User: The target is an ANTAR domain-containing protein from Nocardia, possibly just one domain: MSHRFLHRQVPDLVESRASIEQAKGVLIRIYGISADQAFKVLVWLSQESNTRVRDLAEQLMAELPRLPVAQDTTVAAFDHILLTLHERIPH

The starting nanobody, numbered sequentially along its chain, is: QVQLVESGGGSVQPGESLRLSCQASGRRILVIASAWYRQAPGKQRELVARIVSESRIKYGDSAWGRFTISRDNTRNTVYLQMTSLNVEDTAVYYCNGRIIPLGPSVEQYEYWGRGTQVTVSS

Folding the sequences together gives this model.
């Protein structure tokens, strides 16, 4: 039988954690909660559905384009913040 | 304040159907699991059905094959469709939920409704 054991590489681990961090960012923005609270929500969803946190996070990111887009006024407010971030950094 | 409010109970004849509803009220909540329990006079409360998702449902022995649980996440409402009712189904039916209030402290809690009476009699 061929050996199917794959060496885990740093890029694979980074990609896995990147999806979870992206999902936390979505929960932070949508629910207005902290990063730690966002992770707890993902863990509770994981436990209730018997699904890995990583898999939930990846699926959430895949579902985002299907949600309604933000209204123009919200996008305009965000654009202003984004384009002036360099002026907003505390000294 | 999170509250679970049942509706749809009432009196019916054997063989008829009823649909129970339970709406979770409250500002900014996430309902991650819902269930129906029932308690008949002189008996212990028993699980009727529990739902996390369409692919993750558990039915109690008394409900299997006759009852269907479903949920509408956009309305935070869980339903119990009961068919082929008989006198042994007479009980108070309770809504149960595992809910995360998305406030300053984010924690998972278990909530119970006050119950709705279902009576099956000739």
């Amino acid at each position: 039988m061929s050996h199917r054991f794959l060496h885990r590489q740093v890029p694979d681990l980074v990609e896995s954690r990147a999806s979870i961090e992206q999902a936390k960012g979505v929960l932070i923005r949508i629910y207005g909660i902290s990063a730690d609270q966002a992770f707890k929500v993902l863990v509770w969803l994981s436990q209730e559905s018997n699904t890995r946190v990583r898999d939930l996070a990846e699926q959430l990111m895949a579902e985002l384009p299907r949600l309604p887009v933000a209204q123009d006024t919200t996008v305009a407010a965000f654009d202003h913040i984004l384009l002036t971030l360099h002026e907003r950094i505390p000294h | 304040q999170v509250q679970l409010v049942e509706s749809g109970g009432g009196s019916v004849q054997p063989g008829e159907s009823l649909r129970l509803s339970c709406q979770a009220s409250g500002r900014r909540i996430l309902v991650i699991a819902s269930a129906w329990y029932r308690q008949a006079p002189g008996k212990q409360r028993e699980l009727v059905a529990r739902i996390v998702s369409e692919s993750r449902i558990k039915y109690g022995d008394s409900a299997w094959g006759r009852f269907t649980i479903s949920r509408d996440n956009t309305r935070n409402t869980v339903y119990l469709q009961m068919t082929s009712l008989n006198v042994e189904d007479t009980a108070v039916y309770y809504c149960n939920g595992r809910i995360i209030p998305l406030g300053p402290s984010v924690e998972q809690y278990e909530y119970w409704g006050r119950g709705t009476q279902v009576t099956v009699s000739s």

Where do they meet?

Advisor: On a mostly helical target surface with hydrophobic Y31, I33, V41, W44 and L45, polar Q37 and S49, and charged K40 and E48. The nanobody reaches it with all three CDR loops. All structures and binding outcomes here are computed, not measured.

User: True or false: swapping in L30Y and V52T would cost the nanobody some binding.

Advisor: True, a large loss is predicted. L30 in CDR1 grazes target Y31 and V41, while V52 in CDR2 rests against target E48 and S49. The candidate has no reliable pose, so neither added bulk nor polarity can be singled out.

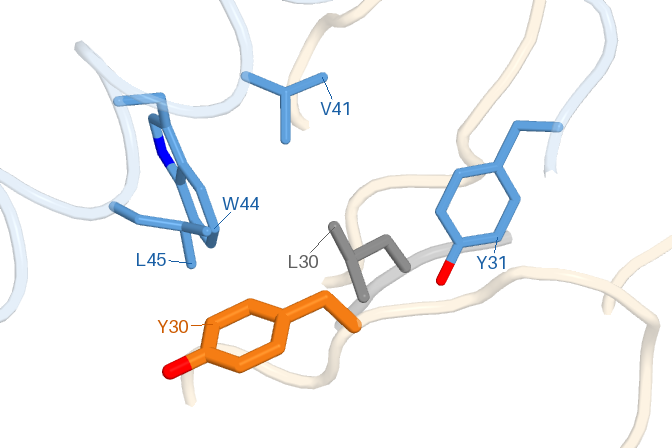
L30Y near target Y31, V41, W44 and L45, with the old side chain gray, the new orange and the target blue. Each close-up shows one of several predicted models, with close polar atoms joined by dashes; some don't hold up in repeat predictions, and the text doesn't count them.

User: How do R50V and S105N alter recognition of the target?

Advisor: Predicted recognition worsens. In CDR2, V50 gives up arginine's light touch on target E48, and a positive charge near that acid. In CDR3, N105 skims target Q37 as serine does. Binder E107 gains contact with target W44, but V106 loses its backbone hydrogen bond to target K40.

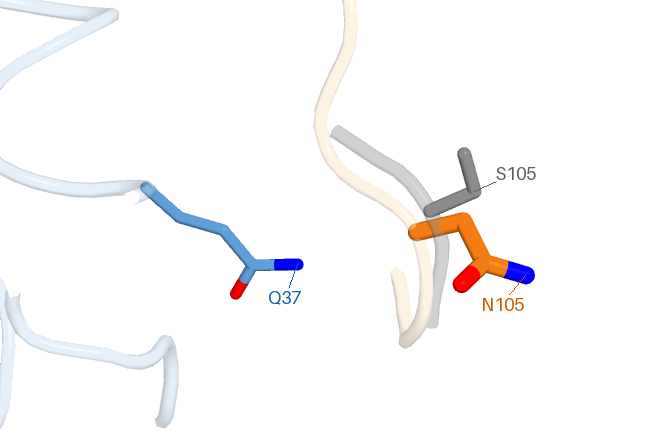
S105N beside target Q37.

User: Do R50H and V106I impair binding?

Advisor: Yes, in the prediction. I106 adds target W44 to valine's contacts with I33 and Q37, but the backbone bond to K40 goes. H50 also leaves target E48. Both arginine replacements fare worse, though neither comes alone.

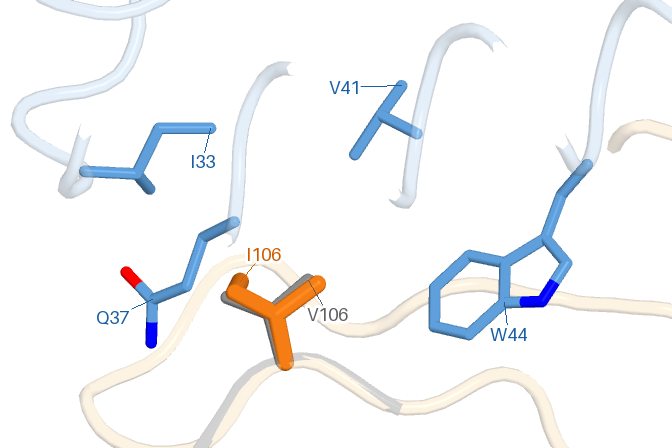
V106I among target I33, Q37, V41 and W44.

User: What affinity change is expected from L102E with Q108H?

Advisor: A large predicted decrease, with no dependable pose. In CDR3, L102 lies against target Y31 and Q108 against target W44. A charge may suit that tyrosine's ring poorly, but the histidine could also contribute.

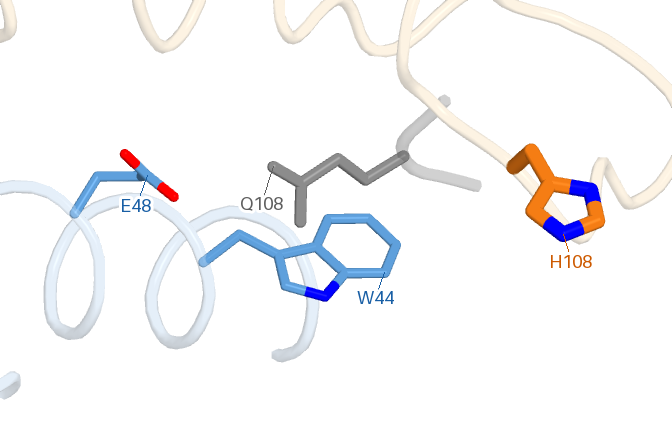
Q108H, laid onto the earlier design's pose, near target W44 and E48.

User: Is I32L with R98K an upgrade or a downgrade?

Advisor: A predicted upgrade, and it becomes the incumbent. L32 in CDR1 keeps isoleucine's packing against target L45 and E48, and K98 in CDR3 keeps arginine's salt bridge to E48. The fit may be subtly better, but these unchanged contacts don't explain the gain.

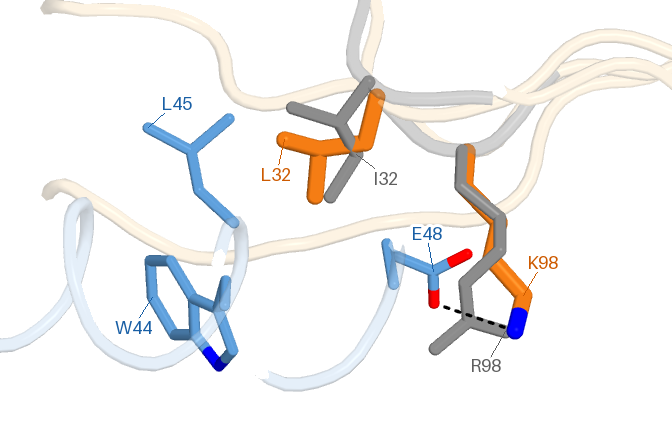
I32L and R98K by target W44, L45 and E48.

User: True or false: L32Y with E107R would cost the new incumbent binding.

Advisor: True, the modelled loss is large. Y32 trades target L45 for W44, and binder K98 loses its bridge to E48. R107 forfeits glutamate's salt bridge to target K40, plausibly because positive now faces positive. New contacts from binder G103 and V106 don't compensate.

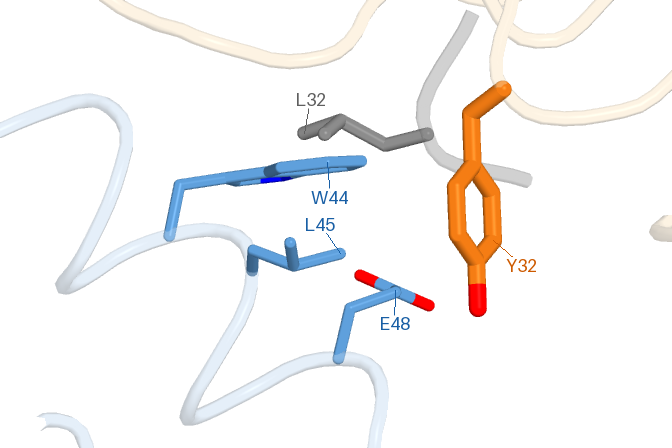
L32Y by target W44, L45 and E48.

User: What do L32I and V106P do to recognition?

Advisor: It is predicted to worsen sharply. I32 keeps leucine's contacts and adds target W44. P106 retains target Q37 but loses I33 and the backbone bond to K40. Binder P104 and Q108 also let go of target Q37 and W44, suggesting that proline's rigid ring distorts CDR3.

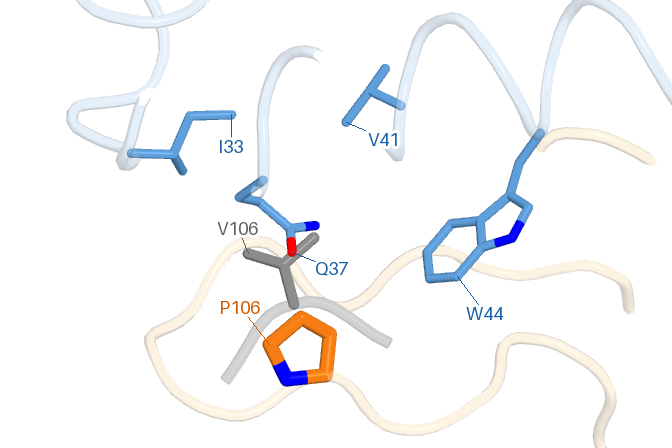
V106P among target I33, Q37, V41 and W44.

User: Is binding impaired by L102E with P104V?

Advisor: Yes, severely in the model. E102 only brushes target Y31 and G32, where leucine sits firmly on Y31, while V104 keeps proline's backbone bond to target Q37. The pose shifts, breaking the K98 bridge and moving binder R28 from the backbone of target Y31 toward like-charged R29. Glutamate at 102, common to two poor candidates, looks suspect.

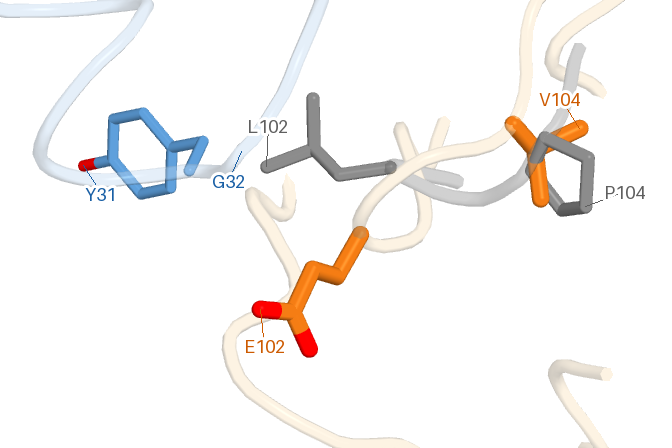
P104V and L102E near target Y31 and G32.

User: What should happen to affinity with L30F and I100P?

Advisor: A steep computed decrease, without a trustworthy pose. I100 in CDR3 covers target V41 and W44. Proline could lose that cover or bend the loop, and phenylalanine could crowd the space by target Y31.

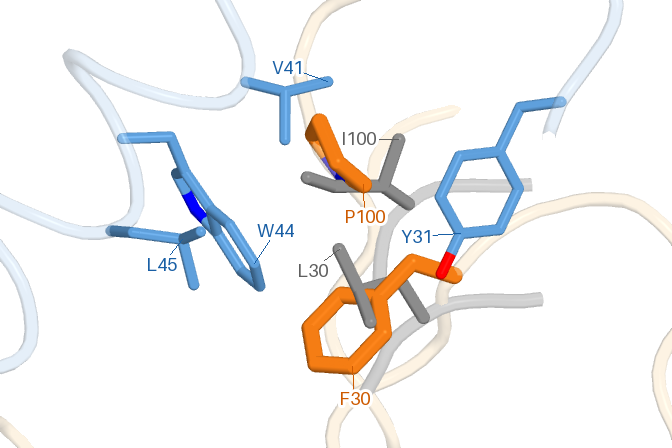
L30F and I100P by target Y31, V41, W44 and L45.

User: Upgrade or downgrade: L32I with S105V?

Advisor: Neither; a predicted sideways move, so the incumbent stays. I32 keeps target L45 and exchanges E48 for W44, while V105, like serine, hardly meets target Q37. Isoleucine seems tolerable here, which points toward V106P in their earlier pairing.

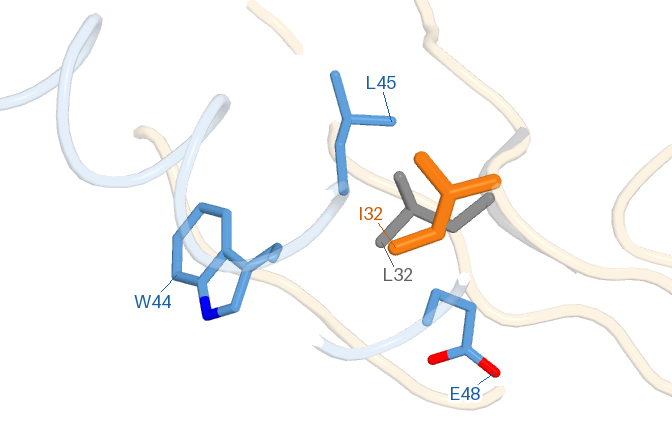
L32I by target W44, L45 and E48.

User: True or false: V106T with E107Q would sacrifice some binding.

Advisor: True, as modelled. Polar T106 keeps target Q37 but loses hydrophobic I33 and the backbone bond to K40. Neutral Q107 leans on target W44 instead of pairing with K40. These similarly shaped replacements suggest that shape alone is insufficient.

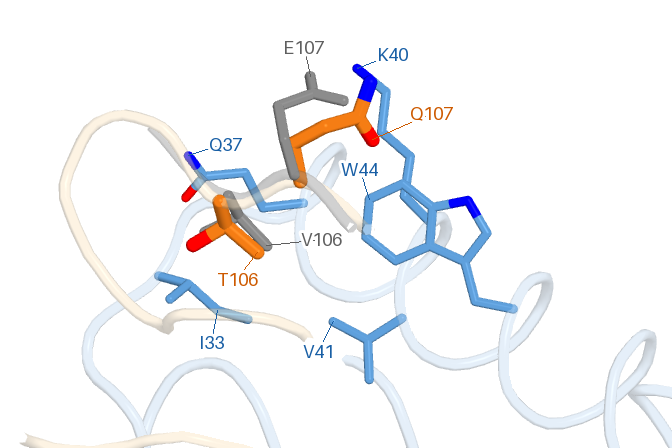
V106T and E107Q among target I33, Q37, K40, V41 and W44.

User: How does recognition change with L30F and E107R?

Advisor: Predicted recognition is far worse, and no convincing pose emerges. A ring replaces the leucine near target Y31, and a positive charge replaces target K40's acidic partner. Either could be responsible.

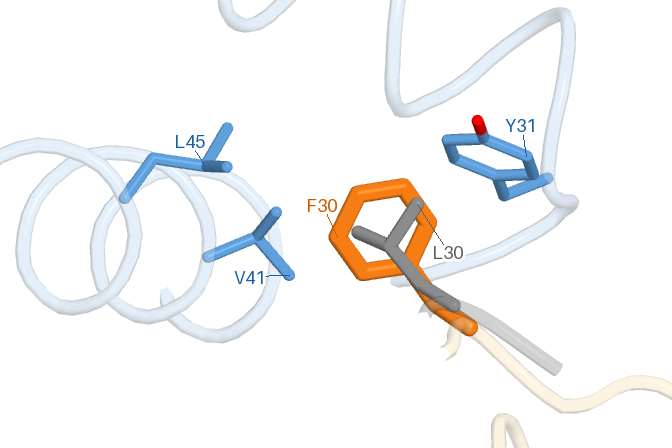
L30F near target Y31, V41 and L45.

User: Do K98R and E107K impair binding?

Advisor: Yes, computed binding weakens. R98 still bridges to target E48, but K107 abandons target K40 and only grazes W44. Binder V106 loses its backbone bond to K40 too. Every replacement of E107 so far removes the negative charge and fares worse, though always with a second swap.

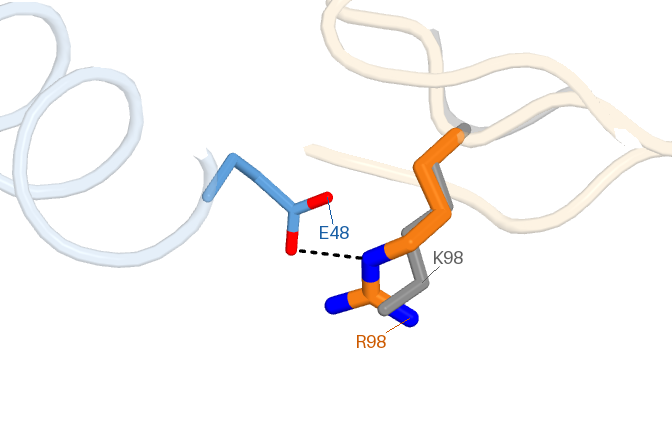
K98R beside target E48.

User: What is the expected affinity change for L32Y with I100R?

Advisor: None to speak of is predicted, so the incumbent stands. Y32 adds target W44 and S49 to L45 and E48. R100 covers target V41 and W44 as isoleucine does, presumably with its hydrocarbon stem. The pose shifts and the K98 bridge goes, perhaps offset by binder L30 and Y109 reaching W44 and L102 reaching target I33.

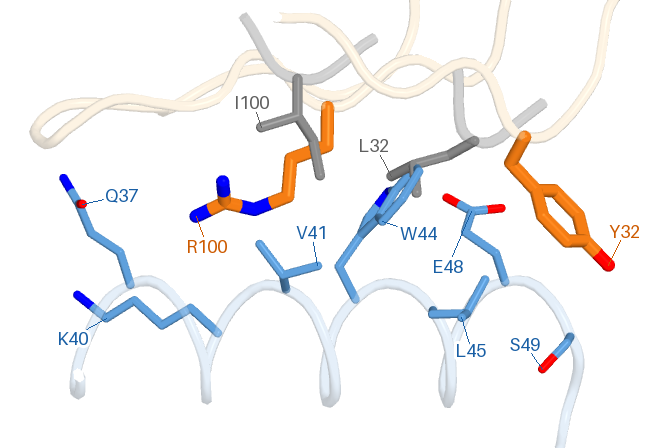
L32Y and I100R by target V41, W44, L45, E48 and S49.

User: Is L30I with I100R a step up or down?

Advisor: A large predicted step down, with no credible pose. R100 is tolerated alongside Y32, so either it needs that partner or isoleucine's branching fits badly near target Y31 and V41.

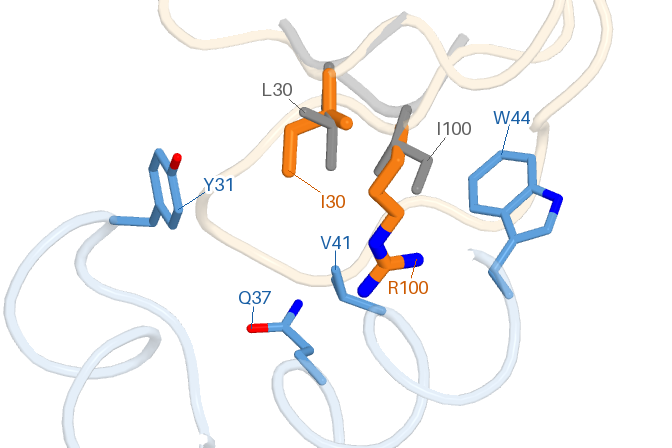
I100R and L30I by target Y31, Q37, V41 and W44.

User: True or false: S53G with R56Q would cost some binding.

Advisor: False; predicted binding improves, making this the incumbent. In CDR2, Q56 keeps arginine's packing on target S49 but hydrogen-bonds to the backbone of S49 rather than E48. Position 53 makes no lasting contact as either residue. A shorter donor may fit better, or glycine may relax the loop.

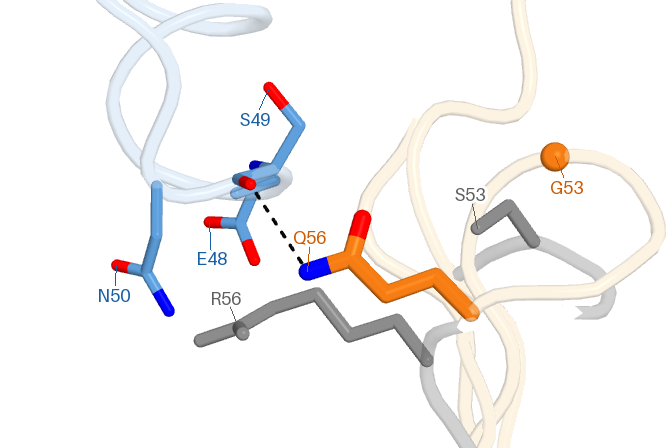
R56Q and S53G near target E48, S49 and N50.

User: How do L32I and L102Y affect recognition?

Advisor: It worsens greatly in the prediction. I32 keeps target W44 and L45 but trades E48 for V41. Y102 still lies on target Y31, and binder G103 gains a backbone bond there. However, binder R28, P104 and E107 lose their links to target Y31, Q37 and K40. Given isoleucine's earlier tolerance, the bulkier tyrosine is the likelier cause.

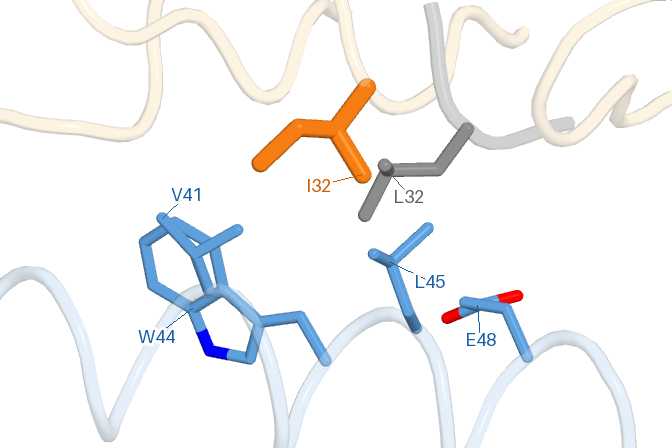
L32I by target V41, W44, L45 and E48.

User: Which design is best overall?

Advisor: The one carrying I32L, S53G, R56Q and R98K: QVQLVESGGGSVQPGESLRLSCQASGRRILVLASAWYRQAPGKQRELVARIVGESQIKYGDSAWGRFTISRDNTRNTVYLQMTSLNVEDTAVYYCNGKIIPLGPSVEQYEYWGRGTQVTVSS

Its predicted binding is far better than the start's, with moderate confidence in the interface.

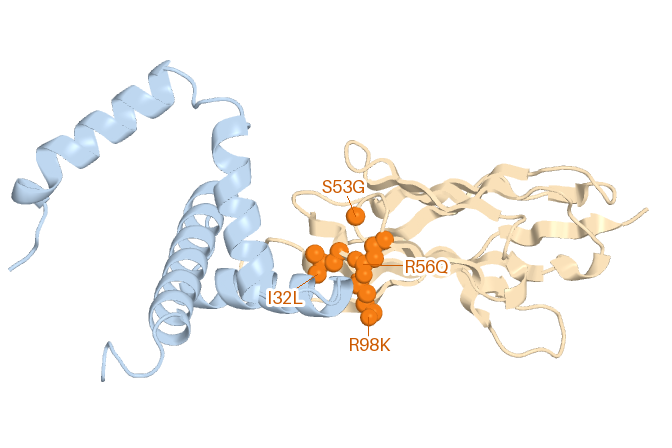
The final complex, with the target pale blue, the binder pale orange and the changed side chains as orange spheres.

User: What does this target want from a binder?

Advisor: The predictions favor complementary charges around hydrophobic packing: binder E107 for target K40, and K98 and R50 for target E48. Leucines at 30 and 102 suit target Y31, while L32, I100 and Q108 cover the patch around target W44. Binder V52 and Q56 meet target S49, with glycine at 53 nearby. Hydrogen bonds involving backbone tie binder R28, P104 and V106 to target Y31, Q37 and K40.

The predictions disfavor losing the charge at 50 or 107, replacing L30 or V106, putting glutamate or tyrosine at 102, and proline at 100. Positions 32 and 105 seem more forgiving. Since the swaps all come in pairs, these single-position preferences remain inferences.